# Binding a proline-rich surface on a probable tail fiber assembly protein

A proline-rich loop is an awkward surface for an antibody to recognize. Proline has no backbone NH to donate, so a binder must work largely with nonpolar rings and exposed carbonyls. The target here, a probable tail fiber assembly protein, presents such a loop next to a helix bearing both hydrophobic and acidic side chains. The binder is an antibody Fv. All structures and binding outcomes below are computed predictions, with no experimental measurement behind them.

Target sequence: MLEGNTMESERYAVIDAQGNVVNMILWDGISPCRPREGHRAIDASNEPYAMIGGRYEDGKFIPVPPPLPEPLPPEFLREQAMGEKRQRDAAARDAIALLEYVIELDMQQGGEAKKLRAWKKYRVLLNRADISAAPDIYWPTPPDEGV

Starting design: VH: QVQLQESGPGLVKPSETLSLTCTVSGGSISSGNYYWGWIRQPPGKGLEWIGSIYTQWSPTYNPSLKSRVTISVDTSKNQFSLKMNSMTAADTAVYYCARQYLVLSPGRPPPEPGPFDYWGQGTLVTVSS VL: QSALTQPPSVSGAPGQRVAISCTGSSAIIKYIKDVHWYQQLPRTAPKLLIYGNNKRPSGVPDRFSGSQSGTSASLVITGLQPEDEADYFCQSTLSGQRVSVFGTGTKVTVL

Here is the predicted structure of the unmutated complex.
């Protein structure tokens, strides 16, 4: 439960009789909290090694590596890649549109034609990017504004 | 009360590395109660999660940014940091640090990250030469 | 775009009800357990508004409510006030992957 404008609770590790951490609970320090018989709750708010599946021995939580995250779904990775391609393409279209207006209106300050060619080349390379290689896509480098 | 404050350069040159630090006050970054995260927002656009770290364990990252992002913790200074390589103009954004509340799920250690309940005020990082 | 889709904008007159949807893509919907909502006033950081689908942090008015059904979550604002004009974002964490995702964002305009 959130208290005030923040989530302030004390983290407790529930330990079985053999020293295994069998549960982690959030407790506000006020509400009644009773572990099952043979279990006990230990304040673990400043104990980064206190986690389910860990050990509590001789008054200490034994360091264990966290499990690896589950793999991301391939469909999600492709969605992220398509989104990134669309964002990059939209930025290039905006840059091109502005440069074309500057040239059309004869408002050049120098280098706009070169920049325009660079952005058009970037769009071509972007269109060729292999989305099926997500998440290991080699995106082209966008032209640098002002160079 | 917990407060977060971003610090770092406001201007970064293209291809260079961004380095930001979040200083936490009113609470301990060593606490096992929270993840600590970085989120960015390009001007006029939406929020993008960059990554989160649980105390001193390995961070998790947005898969689209993972290859160029590192998040780390300095417990002696009560700080966590973001490094992002190979910056481009598309990386121009307001960068926020935020505290991320835990969701406890039996059989899933470490605890799952949940909502972001405290945010820094944000720092604008512009990528320009 | 994002795996969590919101309408770009909604509007209402003061006192009216508005609703904002947050829809997970087919690729991620089975990993979404909880949806959280944030209010972002102009030129400020986001503020947590709703967490765990339907819970309000202390200090958030009860005219804000959230729900989840099937593939979609919803934020509802009743009794719309001028100060509710802001951007609203949903967010979730993909269970087991520890990856957080934000929705595309919705601008609420008070007419």
């Amino acid at each position: 439960m959130l208290e005030g404008n923040t989530m302030e609770s004390e983290r407790y590790a529930v330990i079985d009789a053999q020293g295994n951490v069998v549960n982690m609970i959030l407790w506000d320090g006020i509400s009644p909290c009773r572990p099952r018989e043979g279990h006990r709750a230990i304040d673990a708010s400043n104990e980064p090694y206190a986690m389910i599946g860990g050990r509590y021995e001789d008054g200490k939580f034994i360091p264990v590596p966290p499990p690896l995250p589950e793999p991301l779904p391939p469909e999600f990775l492709r969605e992220q890649a398509m989104g990134e391609k669309r964002q990059r393409d939209a930025a290039a279209r905006d840059a091109i549109a502005l440069l074309e207006y500057v040239i059309e209106l004869d408002m050049q300050q120098g280098g706009e034609a070169k920049k325009l060619r660079a952005w058009k080349k970037y769009r071509v390379l972007l269109n060729r990017a292999d989305i099926s290689a997500a998440p290991d896509i080699y995106w082209p480098t966008p032209p640098d504004e002002g160079v | 009360q917990v407060q977060l404050q971003e610090s770092g350069p406001g201007l970064v040159k293209p291809s260079e590395t961004l380095s930001l630090t979040c200083t936490v006050s009113g609470g301990s970054i060593s606490s096992g109660n929270y993840y600590w995260g970085w989120i960015r927002q390009p001007p006029g656009k939406g929020l993008e999660w960059i990554g989160s770290i649980y105390t001193q364990w390995s961070p998790t990252y947005n898969p689209s940014l993972k290859s160029r992002v590192t998040i780390s913790v300095d417990t002696s200074k009560n700080q966590f940091s973001l490094k992002m390589n190979s910056m481009t103009a598309a990386d121009t954004a307001v960068y926020y640090c935020a505290r991320q509340y835990l969701v406890l799920s039996p059989g899933r250690p470490p605890p799952e990250p949940g909502p972001f309940d405290y945010w820094g005020q944000g720092t604008l990082v512009t990528v320009s030469s | 775009q994002s795996a969590l889709t919101q309408p770009p904008s909604v509007s209402g007159a003061p006192g009216q009800r508005v609703a904002i949807s947050c829809t997970g893509s087919s690729a991620i919907i089975k990993y979404i357990k909880d949806v959280h909502w944030y209010q972002q006033l102009p030129r400020t950081a986001p503020k947590l508004l709703i967490y765990g689908n339907n819970k309000r942090p202390s200090g958030v008015p009860d005219r804000f409510s959230g729900s989840q059904s099937g593939t979609s979550a919803s934020l509802v604002i009743t009794g719309l006030q001028p100060e509710d004009e802001a951007d609203y974002f949903c967010q979730s964490t993909l269970s087991g992957q520890r990856v957080s995702v934000f929705g595309t964002g919705t601008k609420v305009t008070v007419l």

Binder residues carry the prefix H: (heavy chain) or L: (light chain), and target residues carry none. Numbering runs sequentially along each chain rather than following an antibody scheme. Each design is made from, and compared with, the working design, meaning the best so far.

## Design 1: H:W57E

If H:W57E is tested, it should come out behind the working design. In CDR-H2, H:Trp57 rests against Met51 and Pro66, while the glutamate variant cannot be placed reliably. A charged carboxylate is probably a poor substitute for an aromatic face on this nonpolar patch.

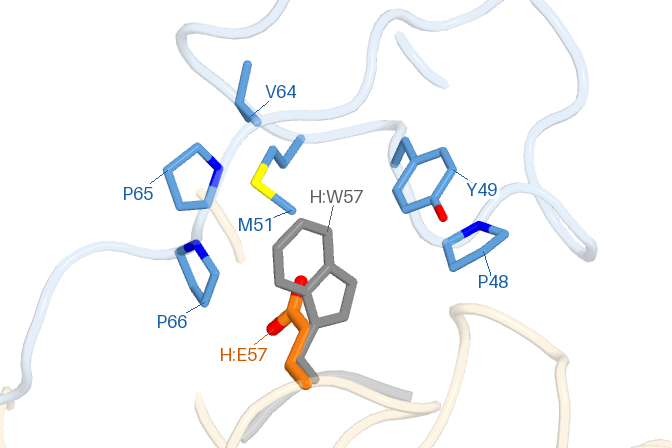
H:W57E laid onto the earlier pose near Met51 and Pro66, with the old side chain gray, the new one orange and target residues blue. Here and below, any dashes link polar atoms that lie close in one sampled model; a bond that most other predictions lack is treated as absent in the text.

## Design 2: H:D117F

Once H:D117F is introduced, the Fv is predicted to become a weaker binder. H:Asp117, in CDR-H3, has no persistent target contact, and the variant's pose is uncertain. The contacts therefore leave the loss unexplained.

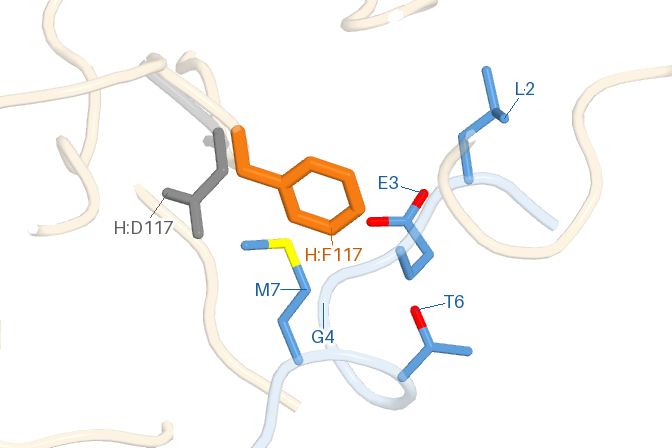
H:D117F beside Leu2, Glu3, Gly4, Thr6 and Met7.

## Design 3: H:T55V + H:T60S + H:L104V + H:R108P

With these four mutations, predicted binding holds steady. In CDR-H2, H:Thr60 only grazes Pro69 and H:Thr55 makes no lasting contact; nor do H:Leu104 and H:Arg108 in CDR-H3. There may be little to lose, but no dependable pose emerges and the individual effects cannot be separated. The set is not kept.

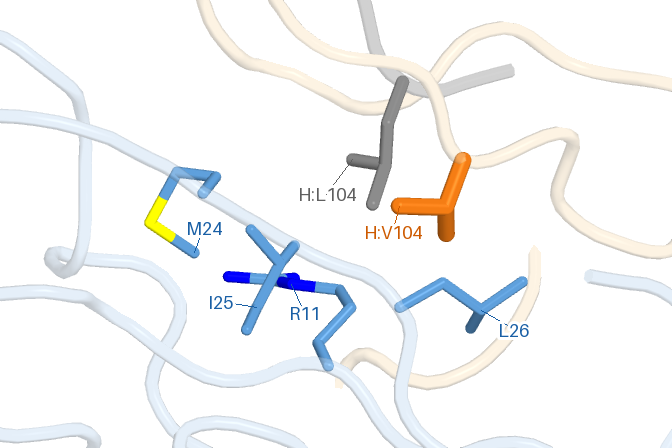
H:L104V near Arg11, Met24, Ile25 and Leu26.

## Design 4: L:R98E

Taken on its own, L:R98E appears binding-neutral in the model. L:Arg98, in CDR-L3, hydrogen-bonds to the Pro67 backbone and lies against Pro69. Glutamate merely brushes Pro69, and the pose shifts. The arginine's hydrogen bond thus seems dispensable, though the working design stays unchanged.

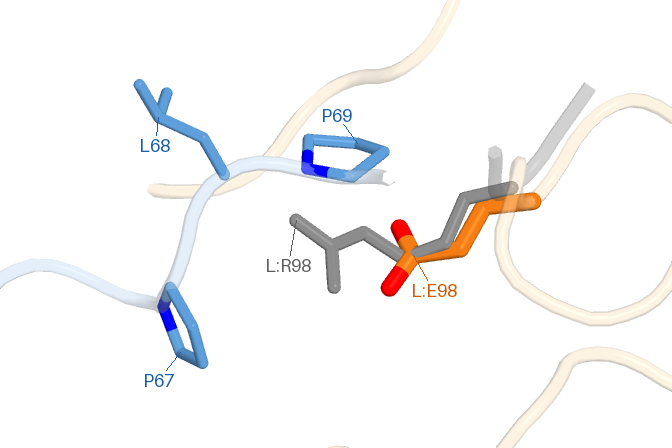
L:R98E alongside Pro67, Leu68 and Pro69.

## Design 5: L:L94R

The predicted effect of L:L94R on binding is negative. L:Leu94 of CDR-L3 is one of several nonpolar light-chain residues gathered around Phe76 on the target helix. The arginine variant has no reliable pose, but a charge in this hydrophobic cluster would plausibly be costly to shield from water.

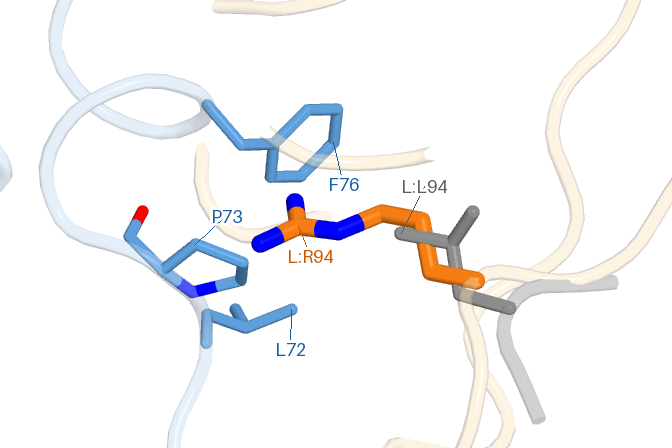
L:L94R laid onto the earlier pose near Leu72, Pro73 and Phe76.

## Design 6: L:A27V

If L:A27V is tested, it should come out level with the working design. L:Ala27, in CDR-L1, sits against Glu75 and Phe76. Valine's placement is uncertain, but a little extra nonpolar bulk seems tolerated without benefit. Alanine stays.

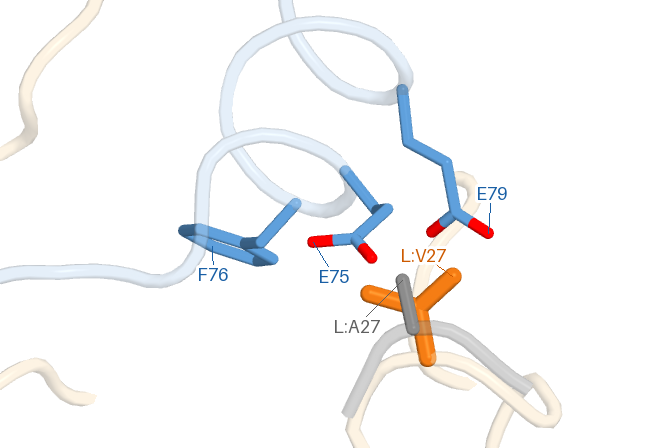
L:A27V beside Glu75, Phe76 and Glu79.

## Design 7: L:A27H

Once L:A27H is introduced, the Fv is expected to bind more weakly. Again no trustworthy pose replaces alanine's contacts with Glu75 and Phe76. Since valine is tolerated, the imidazole may be too large or too polar for this spot.

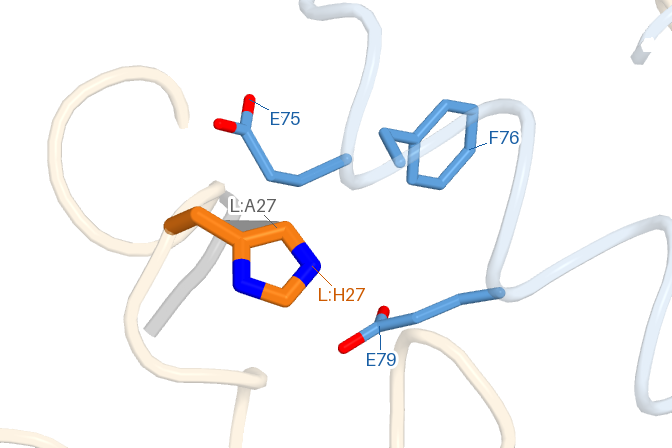
L:A27H beside Glu75, Phe76 and Glu79.

## Design 8: L:G96D

With L:G96D, predicted binding weakens. L:Gly96, in CDR-L3, forms a backbone-to-backbone hydrogen bond with Glu70, and the variant's geometry is unresolved. Adding a side chain may strain this close approach, and a carboxylate could also repel Glu70.

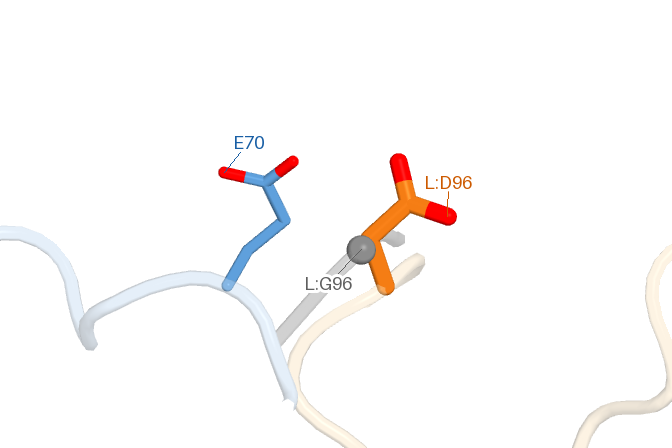
L:G96D next to Glu70.

## Design 9: L:Q97E

Taken on its own, L:Q97E appears to disfavor binding in the model. L:Gln97, the next CDR-L3 residue, lies against Leu72. The variant cannot be positioned with confidence, but glutamate is nearly the same shape as glutamine, which points to charge, perhaps repulsion from nearby Glu70.

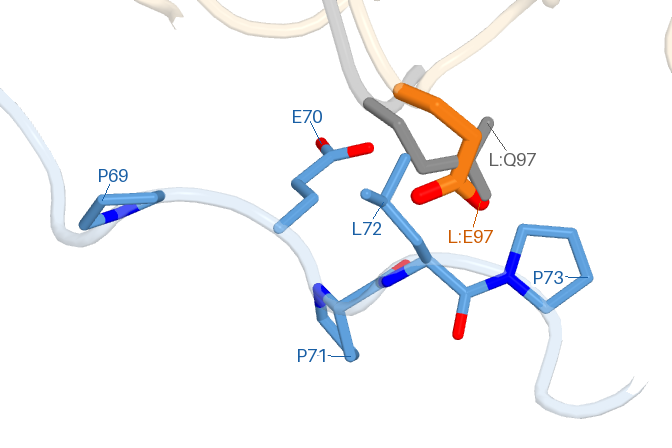
L:Q97E beside the target segment from Pro69 to Pro73.

## Design 10: H:W57F

The predicted effect of H:W57F on binding is positive. Where tryptophan touches Met51 and Pro66, phenylalanine lies along Val64, Pro65 and Pro66. The pose shifts, and framework H:Asn62 gains a hydrogen bond to Gln80. Aromatic faces pack well on proline rings, which fits the contrast with glutamate, although the gain may owe something to the new pose. This becomes the working design.

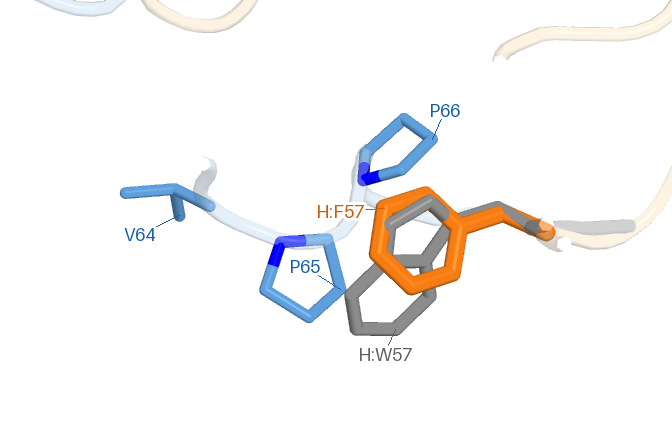
H:W57F against Val64, Pro65 and Pro66, with the old binder laid onto the new pose.

## Design 11: L:Q97R

If L:Q97R is tested, it should come out ahead of the working design. Arginine keeps the packing that glutamine now makes on Glu70 and Leu72, and adds a salt bridge to Glu70 and a hydrogen bond to the Pro71 backbone. Elsewhere, L:Pro57 meets Met1, while the bond from H:Asn62 to Gln80 is lost. The opposite outcomes of glutamate and arginine suggest that charge complementarity matters here. The mutation is carried forward.

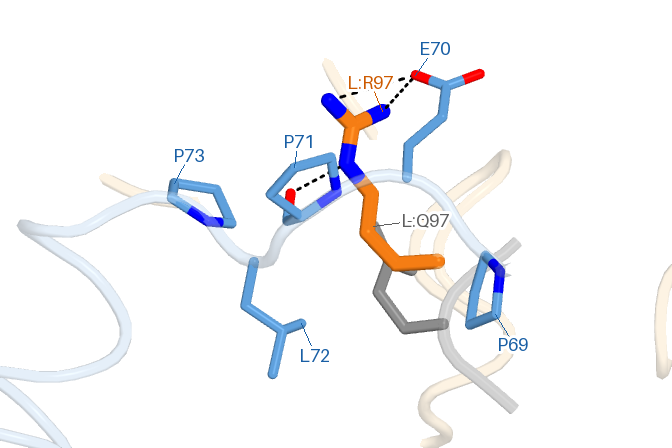
L:Q97R beside Glu70, Pro71, Leu72 and the flanking prolines.

## Design 12: H:P111R

Once H:P111R is introduced, the Fv is predicted to become a tighter binder. H:Pro111, in CDR-H3, has no stable target contact. Arginine hydrogen-bonds to the backbone of Pro48, Val64 and Pro65 and packs against Pro48, Tyr49 and Val64. Its guanidinium group is well suited to donate to exposed carbonyls, a likely source of the gain.

The pose also moves: H:Tyr54 gains Tyr49 and Pro66, H:Leu104 trades Leu26 for Asn46, and H:Phe57 loses a contact with Tyr49. The arginine joins the working design.

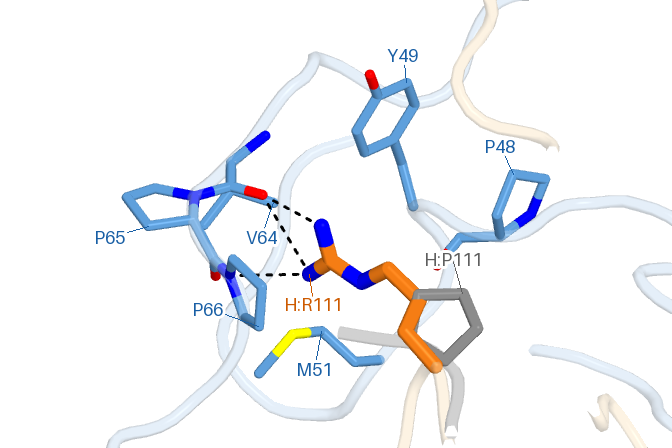
H:P111R among Pro48, Tyr49, Val64 and Pro65, with the old binder laid onto the new pose.

## Design 13: H:F57W + H:S105E + H:P106T + L:R98Y

With these four mutations, predicted binding improves. The restored H:Trp57 keeps phenylalanine's contacts with Val64, Pro65 and Pro66 and extends to Tyr49 and Pro63. In CDR-H3, H:Glu105 touches Glu8, whereas serine had no steady partner. H:Thr106 retains proline's contact with Leu26, adds Met24 and makes a backbone hydrogen bond with Glu8. L:Tyr98 gives up arginine's hydrogen bond but packs on both Pro67 and Pro69. Elsewhere, H:Pro14 gains contact with Asp144, and H:Leu102 with Pro48.

Broader aromatic coverage of the prolines may help, but no mutation can be credited alone, and tryptophan is not shown to surpass phenylalanine. All four are carried forward.

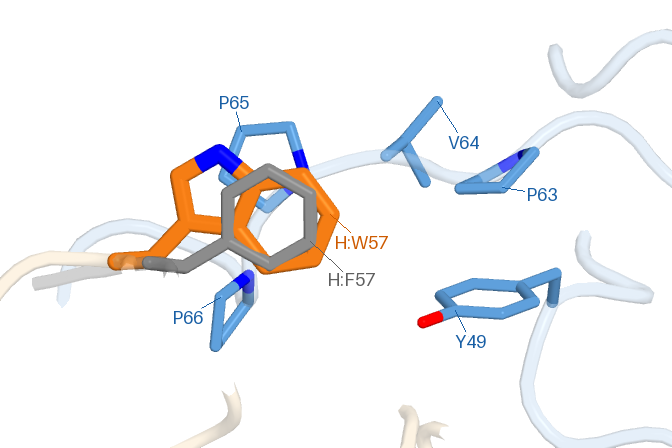
H:F57W against Tyr49 and the stretch from Pro63 to Pro66.

## Design 14: H:Y54N + H:T60I + H:L102M + L:G96F

Taken together, these mutations appear to disfavor binding strongly in the model, and no credible pose remains. Beforehand, H:Tyr54 covers Tyr49 and Pro66, H:Thr60 skims Pro69, H:Leu102 contacts Asn5 and Pro48, and L:Gly96 bonds to the Glu70 backbone. Losing the tyrosine ring and crowding the glycine site are both plausible causes, but the blame cannot be apportioned. The set is discarded.

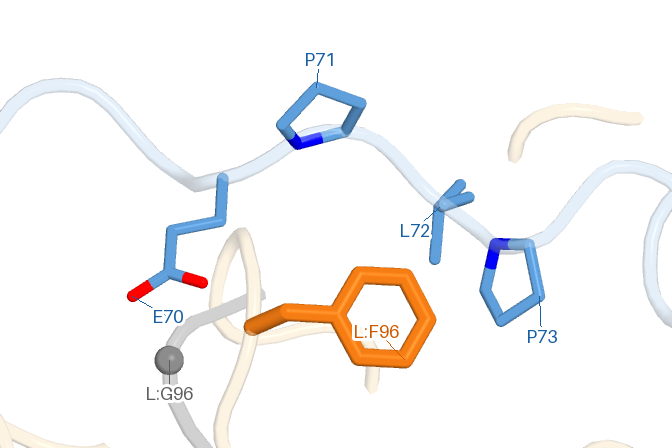
L:G96F laid onto the earlier pose near Glu70, Pro71, Leu72 and Pro73.

## Design 15: L:G96I

The predicted effect of L:G96I on binding is negative. Isoleucine preserves the backbone hydrogen bond and adds packing on Glu70, while H:Pro14 loses Asp144. The local contacts do not account for the decline. Because acidic and nonpolar replacements both fare worse, glycine's small size or conformational freedom may be what matters.

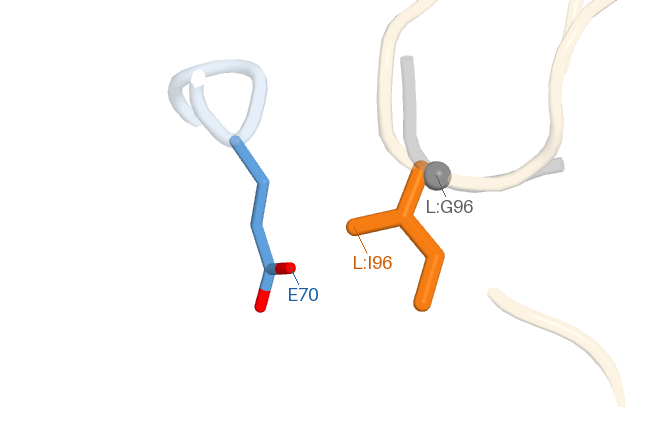
L:G96I next to Glu70.

## What the target asks of a binder

Design 13 is the best overall, with a confidently modelled interface and far better predicted binding than the start. It differs from the start by H:S105E + H:P106T + H:P111R + L:Q97R + L:R98Y, with H:Trp57 back in place.

Final design: VH: QVQLQESGPGLVKPSETLSLTCTVSGGSISSGNYYWGWIRQPPGKGLEWIGSIYTQWSPTYNPSLKSRVTISVDTSKNQFSLKMNSMTAADTAVYYCARQYLVLETGRPPREPGPFDYWGQGTLVTVSS VL: QSALTQPPSVSGAPGQRVAISCTGSSAIIKYIKDVHWYQQLPRTAPKLLIYGNNKRPSGVPDRFSGSQSGTSASLVITGLQPEDEADYFCQSTLSGRYVSVFGTGTKVTVL

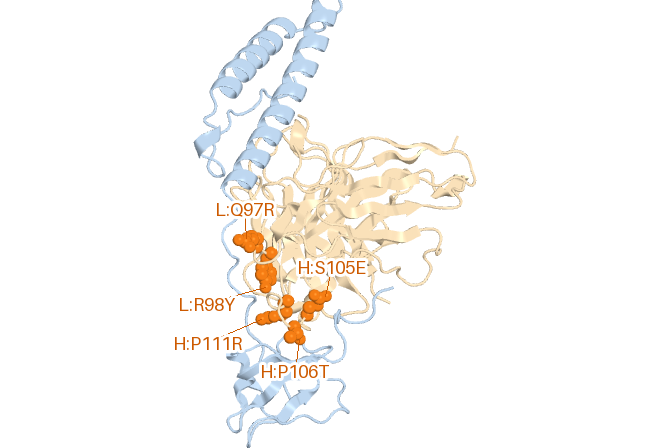
The whole final complex, with the target pale blue, the binder pale orange and side chains that differ from the start shown as orange spheres.

The predictions favor aromatic faces along the proline-rich loop: phenylalanine or tryptophan at H:57, accompanied in the final model by H:Tyr54 and L:Tyr98, neither tested alone. They also favor two arginines, each supported by a single mutation: H:Arg111 for the backbone of Pro48, Val64 and Pro65, and L:Arg97 for Glu70 and the Pro71 backbone. Around Phe76, they favor keeping leucine at L:94 and a small nonpolar residue at L:27, while L:96 is best left as glycine. CDR-H3 also covers the target's N-terminal segment, notably through H:Tyr101, whose contribution is untested.

The models argue against acidic residues at H:57, L:96 and L:97, arginine at L:94, histidine at L:27, isoleucine at L:96 and phenylalanine at H:117. Charge itself need not be avoided, since both arginine and glutamate are tolerated at L:98; in these predictions it helps where it meets a complementary partner.